The target was tubulin-specific chaperone A from Percomorphaceae.

Target sequence: MREAVHSGLCLSLPLTTIRLLPVVERRLAKEESTYKTEAKEQEEKIERMKAEAGDEYVIKKQMEVLQESKMMIHDSHRRLVTAHSALVQILETEEDLNESEEYKEAKNILDSLKSVM

Starting antibody Fv, numbered sequentially along each chain: VH: DVQLQESGPSLVKPSQTLSLTCSVTGDSIAIDFWSWIRKFPGNRLEYMGYVLLEVVNQYNPSLKSRISITRDTSKNQYYLDLNSVTTEDTATYYCANYSLRYWGQGTLVTVSA VL: DIVLTQSPATLSVTPGNSVSLSCRASQSVSGFVHWYQQKSHESPRLLIKYASTLLSGIPSRFSGSGSGTDFTLSINSVETEDFGMYFCQQTIGNLLTFGGGTKLEIK

Predicted starting complex, target first:
Amino acid sequence: MREAVHSGLCLSLPLTTIRLLPVVERRLAKEESTYKTEAKEQEEKIERMKAEAGDEYVIKKQMEVLQESKMMIHDSHRRLVTAHSALVQILETEEDLNESEEYKEAKNILDSLKSVM
Amino acid sequence: DVQLQESGPSLVKPSQTLSLTCSVTGDSIAIDFWSWIRKFPGNRLEYMGYVLLEVVNQYNPSLKSRISITRDTSKNQYYLDLNSVTTEDTATYYCANYSLRYWGQGTLVTVSA
Amino acid sequence: DIVLTQSPATLSVTPGNSVSLSCRASQSVSGFVHWYQQKSHESPRLLIKYASTLLSGIPSRFSGSGSGTDFTLSINSVETEDFGMYFCQQTIGNLLTFGGGTKLEIK
């Protein structure tokens, strides 16, 4: 909750990080959710094609697209875990900032994202 | 749309710090991961590390005691500092986004007395 | 560290012929392998992501296959602009690593 003393130009690095990490986390969580939706839709499409005795070559190609989507979920999740771990660590290290609006907002976002982790 | 360009000295003396700048246009660096890679003579590529904000880094363990990747969001730039260089650090240095889809053009840095 | 071994180190080919470049991982990388082309005095160019997904704008004569530890980049009917270095790269490990490269050169 403190700002620079003599010039007003010294930004608190912990406060800036506490403000921006939740933005990173929300973006990555949305990205992961988007890929999960795409994978789910692709799985349903493949099941319909199999039930309709679709062309095996076409089904194989669709399964490759599904595997790409699953790998994109994995990559998005790894980045999300990295950002989440960093936010947890800085909130623990900077507990003295707990009255700041940045800290309170970051804590709320952290709690709302735990179920995705 | 995203463009990256490296800048900095082309010649560095042994034991000095190699310092490079990556200037990014077409997108903000503020909330994304940004990388440095180098290519040695003989065509070996080495991932050096990334930065996210000021507090999240991953560095290649072989460089961990010598490397620092930092940034300045107001200039939309991020930086590589490699301390205590030797002739074995002679390479072409690239900046790139995290997925390595967008690369700078590369800058050759020679470490020589 | 996950080591990627590319073979052959150099591949000489007459334009119009087809080639396959090998990348073998020291441990399973599932499908998290990506392929880059680098021509003289240029930056690496991403060709294929996730073993088999061709990037937009890359000619269809390029294709990729494999999973686990063995991966292949294929070029059907090599063209003169295809000569240069080819690298594989993995993203499953904590440290991103590249293969040693295959030089594709004119015979």

All structures and binding outcomes here were computed, and none was measured in an assay.

## Mutant 1

The first mutant carried light-chain F32Y+Y50M. F32 had packed against target M71, H74 and D75, while Y50 had touched M71 and M72 and hydrogen-bonded to D75. The predicted outcome was a steep decline in binding from the starting design. No reliable pose emerged, so the structural cause remained unknown.

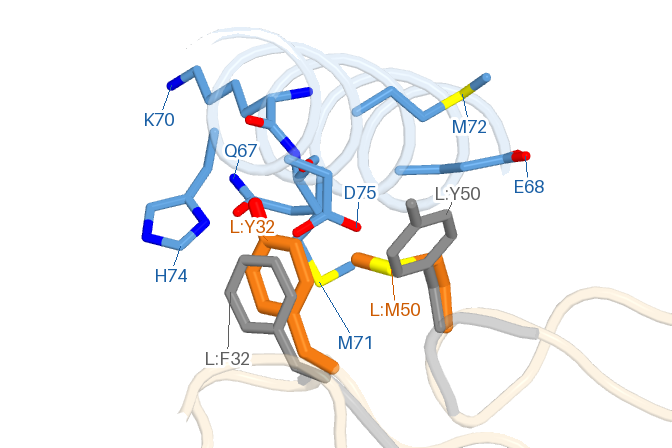
Light-chain F32Y+Y50M is overlaid on the earlier pose near target M71, H74 and D75, with old side chains gray, new ones orange and target residues blue. Throughout, dashed lines are the polar contacts of just the one model drawn; the text goes by what most predictions agree on, which may be fewer bonds.

## Mutant 2

Heavy-chain D32E+F33R altered an aspartate that grazed target R27 and R79 and a phenylalanine that rested on R79. This mutant was expected to attach far less firmly. It could not be placed with confidence, although an arginine beside the target's arginines might have been repelled.

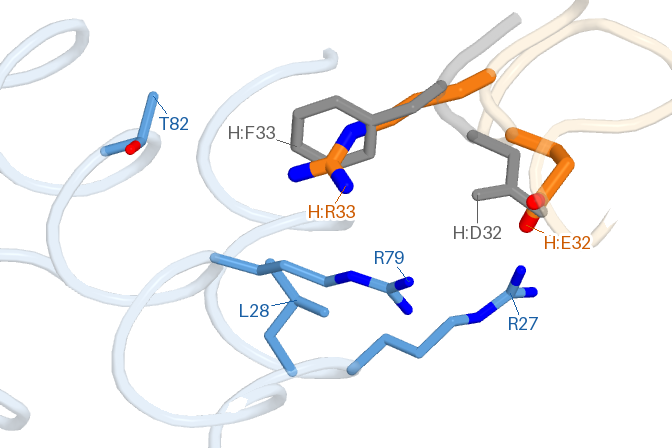
Heavy-chain D32E+F33R is shown near target R27, L28 and R79.

## Mutant 3

Light-chain Y50H+N94T replaced the tyrosine contacting target M71, M72 and D75, and an asparagine that brushed R78. Adding the pair was predicted to make binding much weaker. Without a trustworthy pose, neither mutation could be singled out.

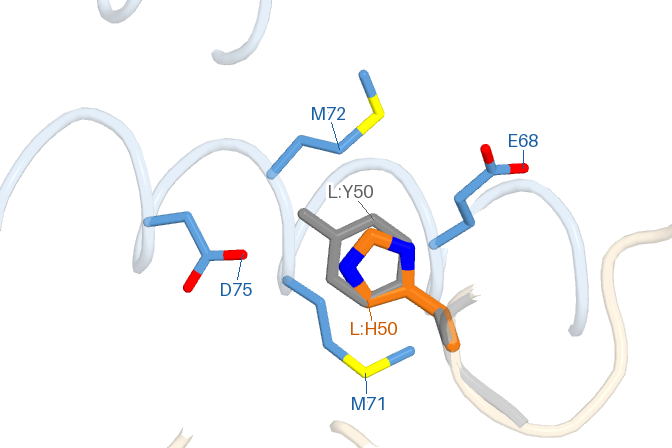
Light-chain Y50H is overlaid on the earlier pose beside target M71, M72 and D75.

## Mutant 4

In heavy-chain F33T+E54D, the original residues had packed against target R79 and L13, respectively. Computed binding fell sharply, and the pose was again uncertain. Both side chains became shorter and may no longer have reached their partners.

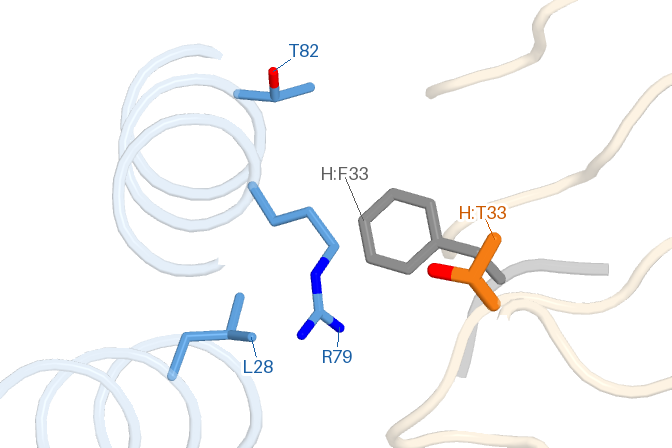
Heavy-chain F33T is shown near target L28, R79 and T82.

## Mutant 5

Heavy-chain L53Q was combined with light-chain G31L. The leucine had lain against target L20 and L21, and the glycine had scarcely met M71. The mutant was predicted to attach less firmly.

Light-chain L31 reached target Q67 and M71, but heavy-chain Q53 left the two leucines for T17. Heavy-chain V55 lost target T17, and light-chain T53 lost its hydrogen bond to E68. A polar amide was probably a poor match for the leucine patch.

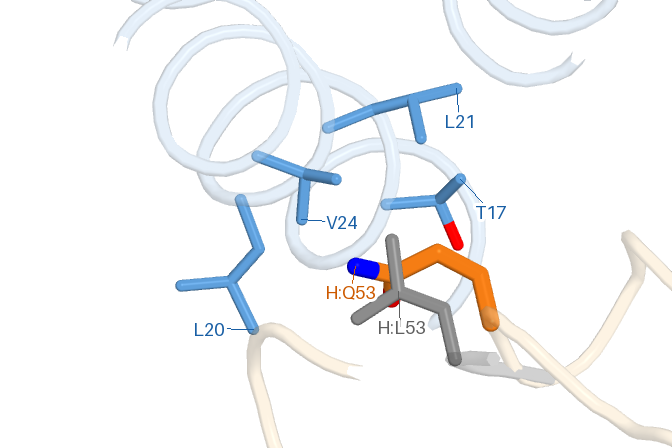
Heavy-chain L53Q is shown with target T17, L20 and L21.

## Mutant 6

Light-chain Y50L+T91E changed the tyrosine at target M71, M72 and D75, and a threonine with a backbone hydrogen bond to R78. The pair made little difference to predicted binding, so the starting design was kept.

The pose shifted. Light-chain L50 packed on target H74, while E91 hydrogen-bonded to H74 and held on to R78. Heavy-chain D32 gained a salt bridge to target R79, but light-chain F32 lost M71 and D75. Gains and losses apparently cancelled.

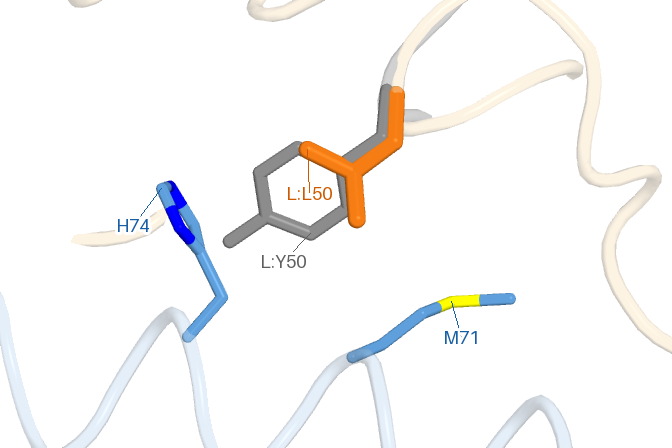
Light-chain Y50L is shown near target M71 and H74, with the old binder laid onto the new pose.

## Mutant 7

Heavy-chain I31L+F33W changed an isoleucine touching target V23 and V24 and the phenylalanine on R79. The predicted outcome was an improvement, and this became the best design so far.

Heavy-chain L31 contacted target L20, V24 and R27, W33 spanned V24, L28 and R79, and D32 formed a salt bridge with R79. The broad indole plausibly covered more hydrophobic surface, though the two mutations were not tested separately.

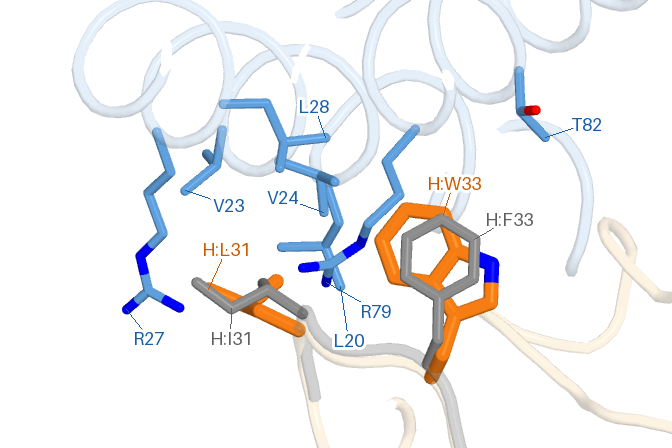
Heavy-chain I31L+F33W is shown with target L20, V24, R27, L28 and R79.

## Mutant 8

Heavy-chain V55I+Y98R was added to mutant 7, replacing residues that packed on target T17 and R79, respectively. The binder was expected to attach much less firmly.

Heavy-chain I55 kept target T17 and reached I90, but R98 found no stable partner. The salt bridge from heavy-chain D32 to target R79 disappeared, as did the hydrogen bond from light-chain Y50 to D75. Positive charge near R79 was a likely liability.

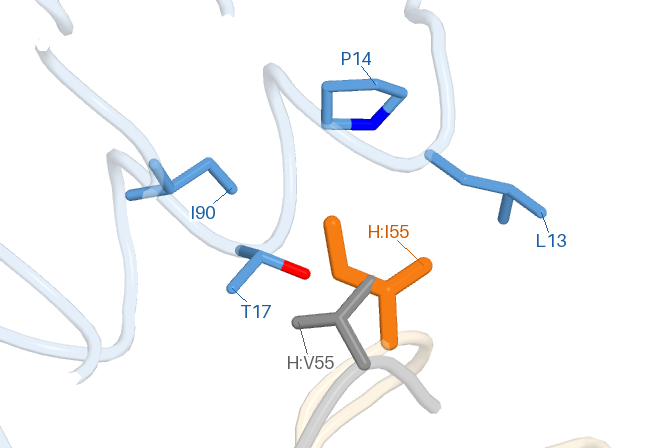
Heavy-chain V55I is shown with target T17 and I90.

## Mutant 9

Heavy-chain D32N with light-chain Y50P removed the charge paired with target R79 and the ring contacting M71, M72 and D75. These mutations were predicted to weaken binding relative to mutant 7.

In a shifted pose, heavy-chain N32 only skimmed target R27, and light-chain P50 retained just M71. A new hydrogen bond from heavy-chain Y98 to target D75 apparently could not offset the lost salt bridge and packing.

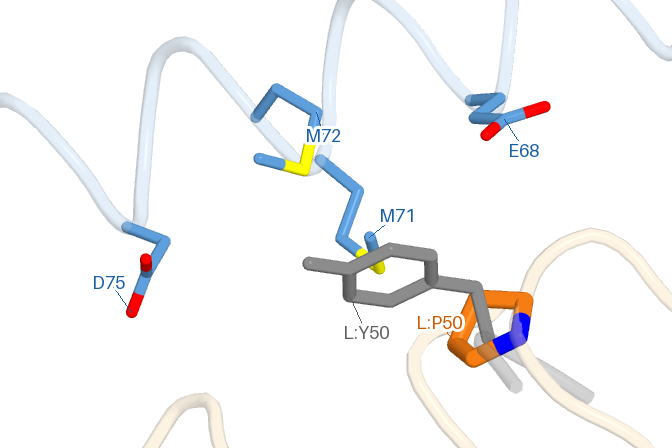
Light-chain Y50P is shown with target M71, M72 and D75.

## Mutant 10

Light-chain Y50K+I92Q altered the same tyrosine and an isoleucine that made a backbone hydrogen bond with target R78. The computed result was a large decline. Lysine might have seemed a natural partner for target E68 or D75, but no dependable pose emerged to explain the result.

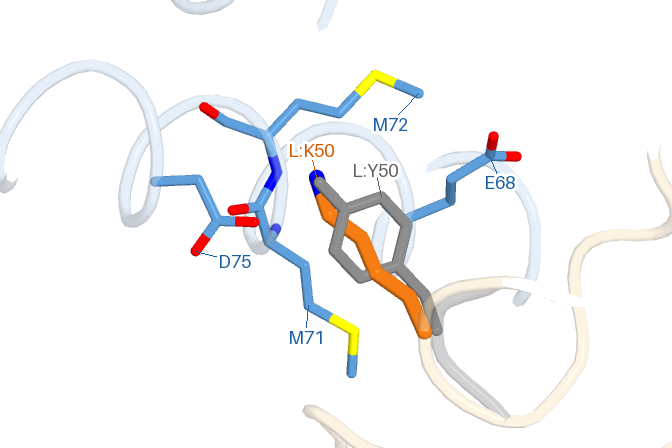
Light-chain Y50K is overlaid on the earlier pose near target E68, M71 and D75.

## Mutant 11

Heavy-chain Y98D with light-chain F32V replaced two rings, the first on target R79 and the second on M71, H74 and D75. The mutant was predicted to hold far less firmly than mutant 7.

Heavy-chain D98 and D32 formed salt bridges with target R79 and R27, respectively. However, light-chain V32 hardly reached the target, and I92 lost its bond to R78. The charge pairs seemingly did not compensate for what was removed.

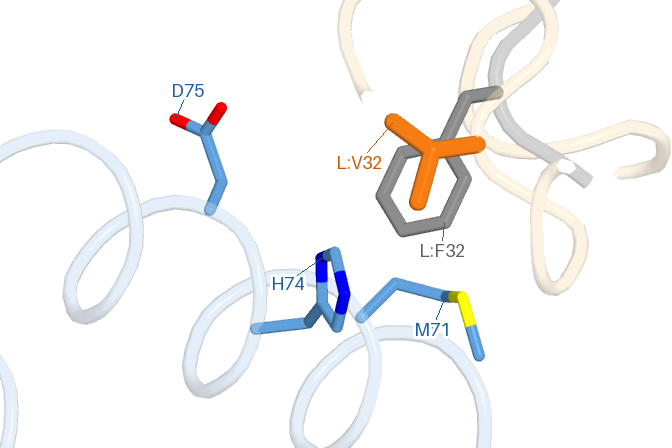
Light-chain F32V is shown with target M71, H74 and D75.

## Mutant 12

Light-chain Y50F+G93Q removed the hydroxyl bonded to target D75 and enlarged a glycine that had a backbone hydrogen bond with R78. The expected effect was weaker binding.

Light-chain F50 still packed on target M71 and M72 but lost D75, while Q93 merely brushed R78. Either lost hydrogen bond could have mattered. Glycine can adopt backbone angles that other residues resist, which may have suited this loop.

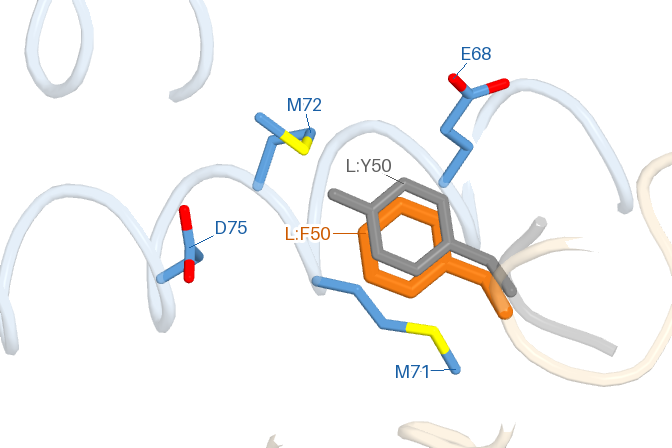
Light-chain Y50F is shown with target M71, M72 and D75.

## Mutant 13

Heavy-chain A30E was paired with light-chain F32G. The alanine had no lasting contact, whereas the phenylalanine lay against target M71, H74 and D75. Predicted binding improved over mutant 7, making this the best design so far.

Heavy-chain E30 packed on target L20, and light-chain G32 only grazed M71. Light-chain S30 gained target M71 and S52 gained E64, while Y50 exchanged its D75 contacts for a backbone hydrogen bond with Q67. Removing the ring may have let the light chain settle differently, but E30 could also have supplied the gain.

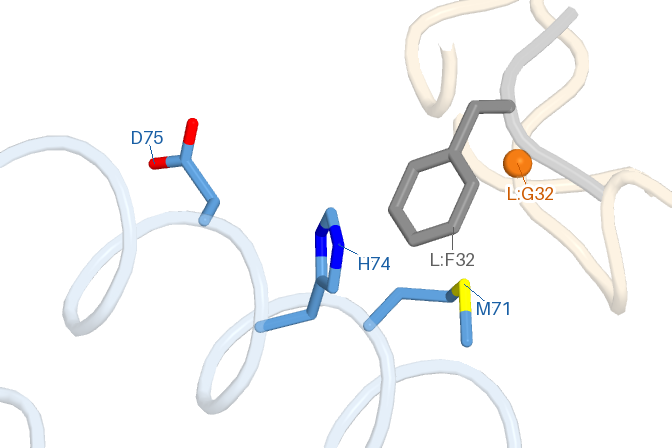
Light-chain F32G is shown with target M71, H74 and D75.

## Mutant 14

Heavy-chain L31W and light-chain T53D were added to mutant 13. The leucine had packed on target L20 and V24 with a backbone hydrogen bond to R27, and the threonine had hydrogen-bonded to E68. Attachment was predicted to be far less firm.

Heavy-chain W31 kept hydrophobic contacts but lost target R27. Light-chain D53 put negative charge beside target E68, and the salt bridge from light-chain K49 to E68 vanished. Repulsion probably contributed.

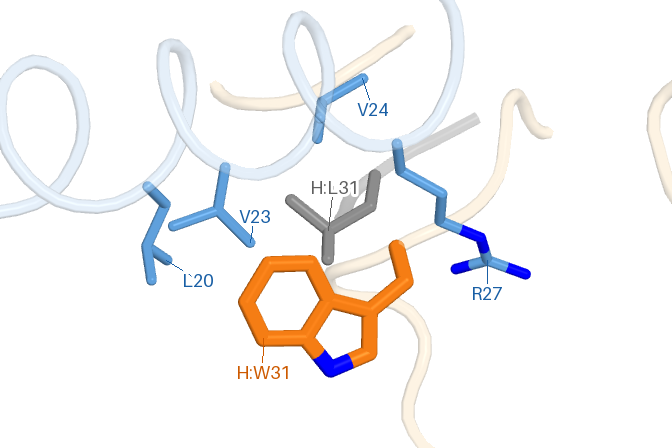
Heavy-chain L31W is shown with target L20, V23, V24 and R27.

## Mutant 15

Light-chain S30Q+I92F changed the serine on target M71 and the isoleucine whose backbone bonded to R78. The pair was predicted to tighten binding, and it replaced mutant 13 as the best design so far.

Light-chain Q30 scarcely touched the target, but F92 packed on M71 and H74 and made backbone hydrogen bonds with H74 and R78. Heavy-chain D32 gained a salt bridge to target R27, and Y98 packed on D75. The new ring plausibly took over surface once covered by light-chain F32, although its effect was not isolated.

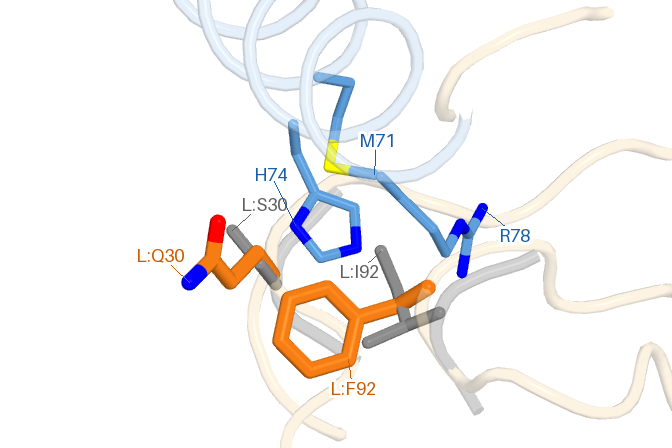
Light-chain S30Q+I92F is shown with target M71, H74 and R78.

## Mutant 16

Heavy-chain D32N+Y98F was made in mutant 15, where D32 paired with target R27 and Y98 hydrogen-bonded to D75 while packing on D75 and R79. The modelled outcome was a decline.

Heavy-chain N32 barely reached target R27, and F98 kept only R79. Both mutations preserved approximate shape, which suggested that the charge, the hydroxyl or both mattered.

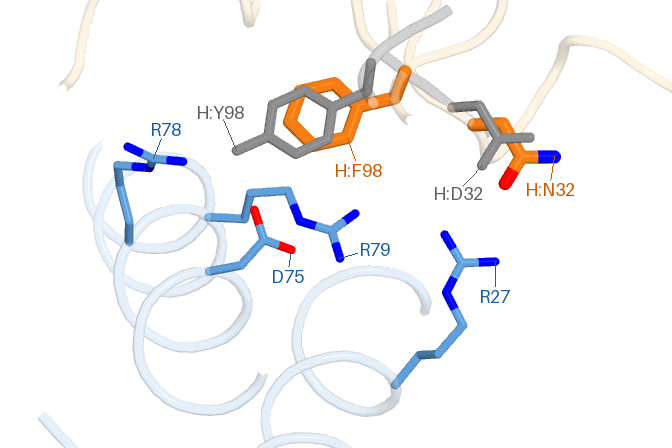
Heavy-chain D32N+Y98F is shown with target R27, D75 and R79.

## Mutant 17

Heavy-chain W33Y with light-chain S52N altered the tryptophan spanning target V24, L28 and R79 and the serine against E64. The mutant was expected to attach about as firmly as mutant 15, which was retained.

Heavy-chain Y33 kept only target R79. Light-chain N52 stayed on target E64, while K49 lost its salt bridge to E68. The contacts did not explain why these losses cost so little.

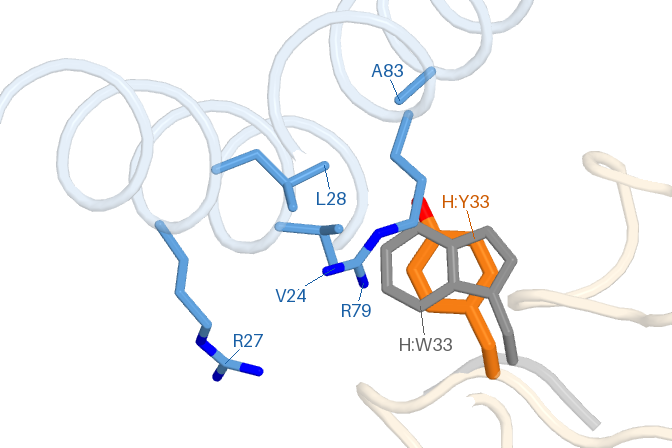
Heavy-chain W33Y is shown with target V24, L28 and R79.

## Mutant 18

Heavy-chain Y98I with light-chain G93N replaced the tyrosine at target D75 and R79 and the glycine bonded to R78. Binding was predicted to be weaker than for mutant 15.

Heavy-chain I98 retained target R79 but lost D75. Light-chain N93 lost the backbone bond to target R78, and F92 lost M71. New heavy-chain contacts with target R2 and a restored bond from light-chain Y50 to D75 apparently did not make up the difference.

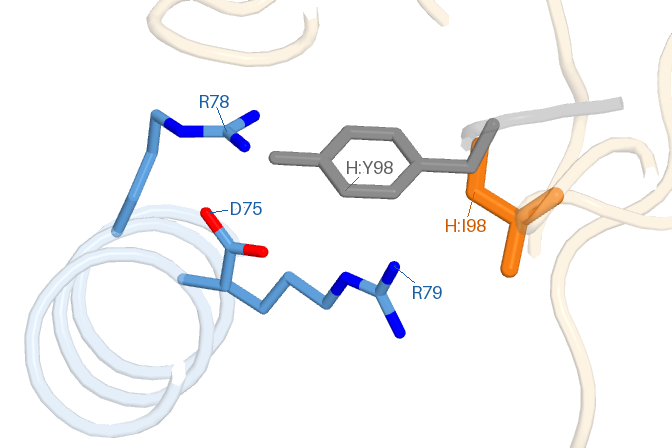
Heavy-chain Y98I is shown with target D75, R78 and R79.

## The final design

The best design overall was mutant 15, carrying heavy-chain A30E+I31L+F33W and light-chain S30Q+F32G+I92F. It had a confidently modelled interface and was predicted to bind far better than the starting design.

Final sequence: VH: DVQLQESGPSLVKPSQTLSLTCSVTGDSIELDWWSWIRKFPGNRLEYMGYVLLEVVNQYNPSLKSRISITRDTSKNQYYLDLNSVTTEDTATYYCANYSLRYWGQGTLVTVSA VL: DIVLTQSPATLSVTPGNSVSLSCRASQSVQGGVHWYQQKSHESPRLLIKYASTLLSGIPSRFSGSGSGTDFTLSINSVETEDFGMYFCQQTFGNLLTFGGGTKLEIK

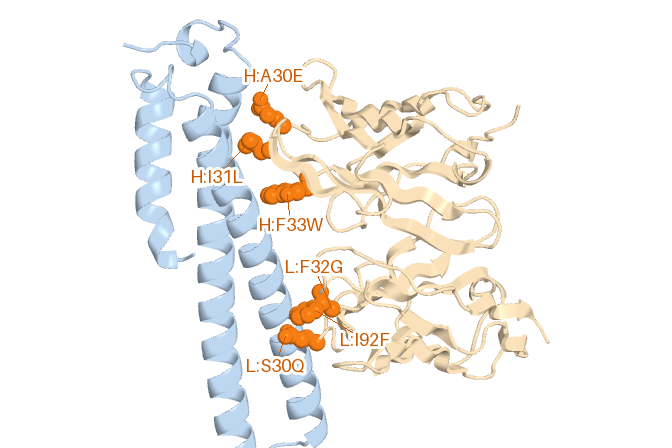
The whole final complex is shown with the target pale blue, the binder pale orange and side chains that differ from the start as orange spheres.

Because every mutant combined two mutations, preferences at single positions remained inferences. On the target's L20, L21, V24 and L28 patch, the predictions favored leucines at heavy-chain 31 and 53. At heavy-chain 33 they favored an aromatic ring against target R79, with tryptophan and tyrosine faring similarly. They also favored aspartate at heavy-chain 32, near target R27 and R79, and tyrosine at heavy-chain 98, which could both pack on R79 and hydrogen-bond to D75.

Around target M71, M72 and H74, the predictions favored tyrosine at light-chain 50 and phenylalanine at 92, alongside glycine at 32. Leucine at 50 was tolerated in a shifted pose with T91E. Light-chain 91 to 93 supplied backbone hydrogen bonds to target R78, best preserved with glycine at 93, while light-chain K49 and T53 complemented target E68.

The predictions argued against positive charge beside target R79, negative charge beside E68 and a polar side chain on the leucine patch. They also disfavored neutralizing heavy-chain D32, replacing heavy-chain Y98 or enlarging light-chain G93.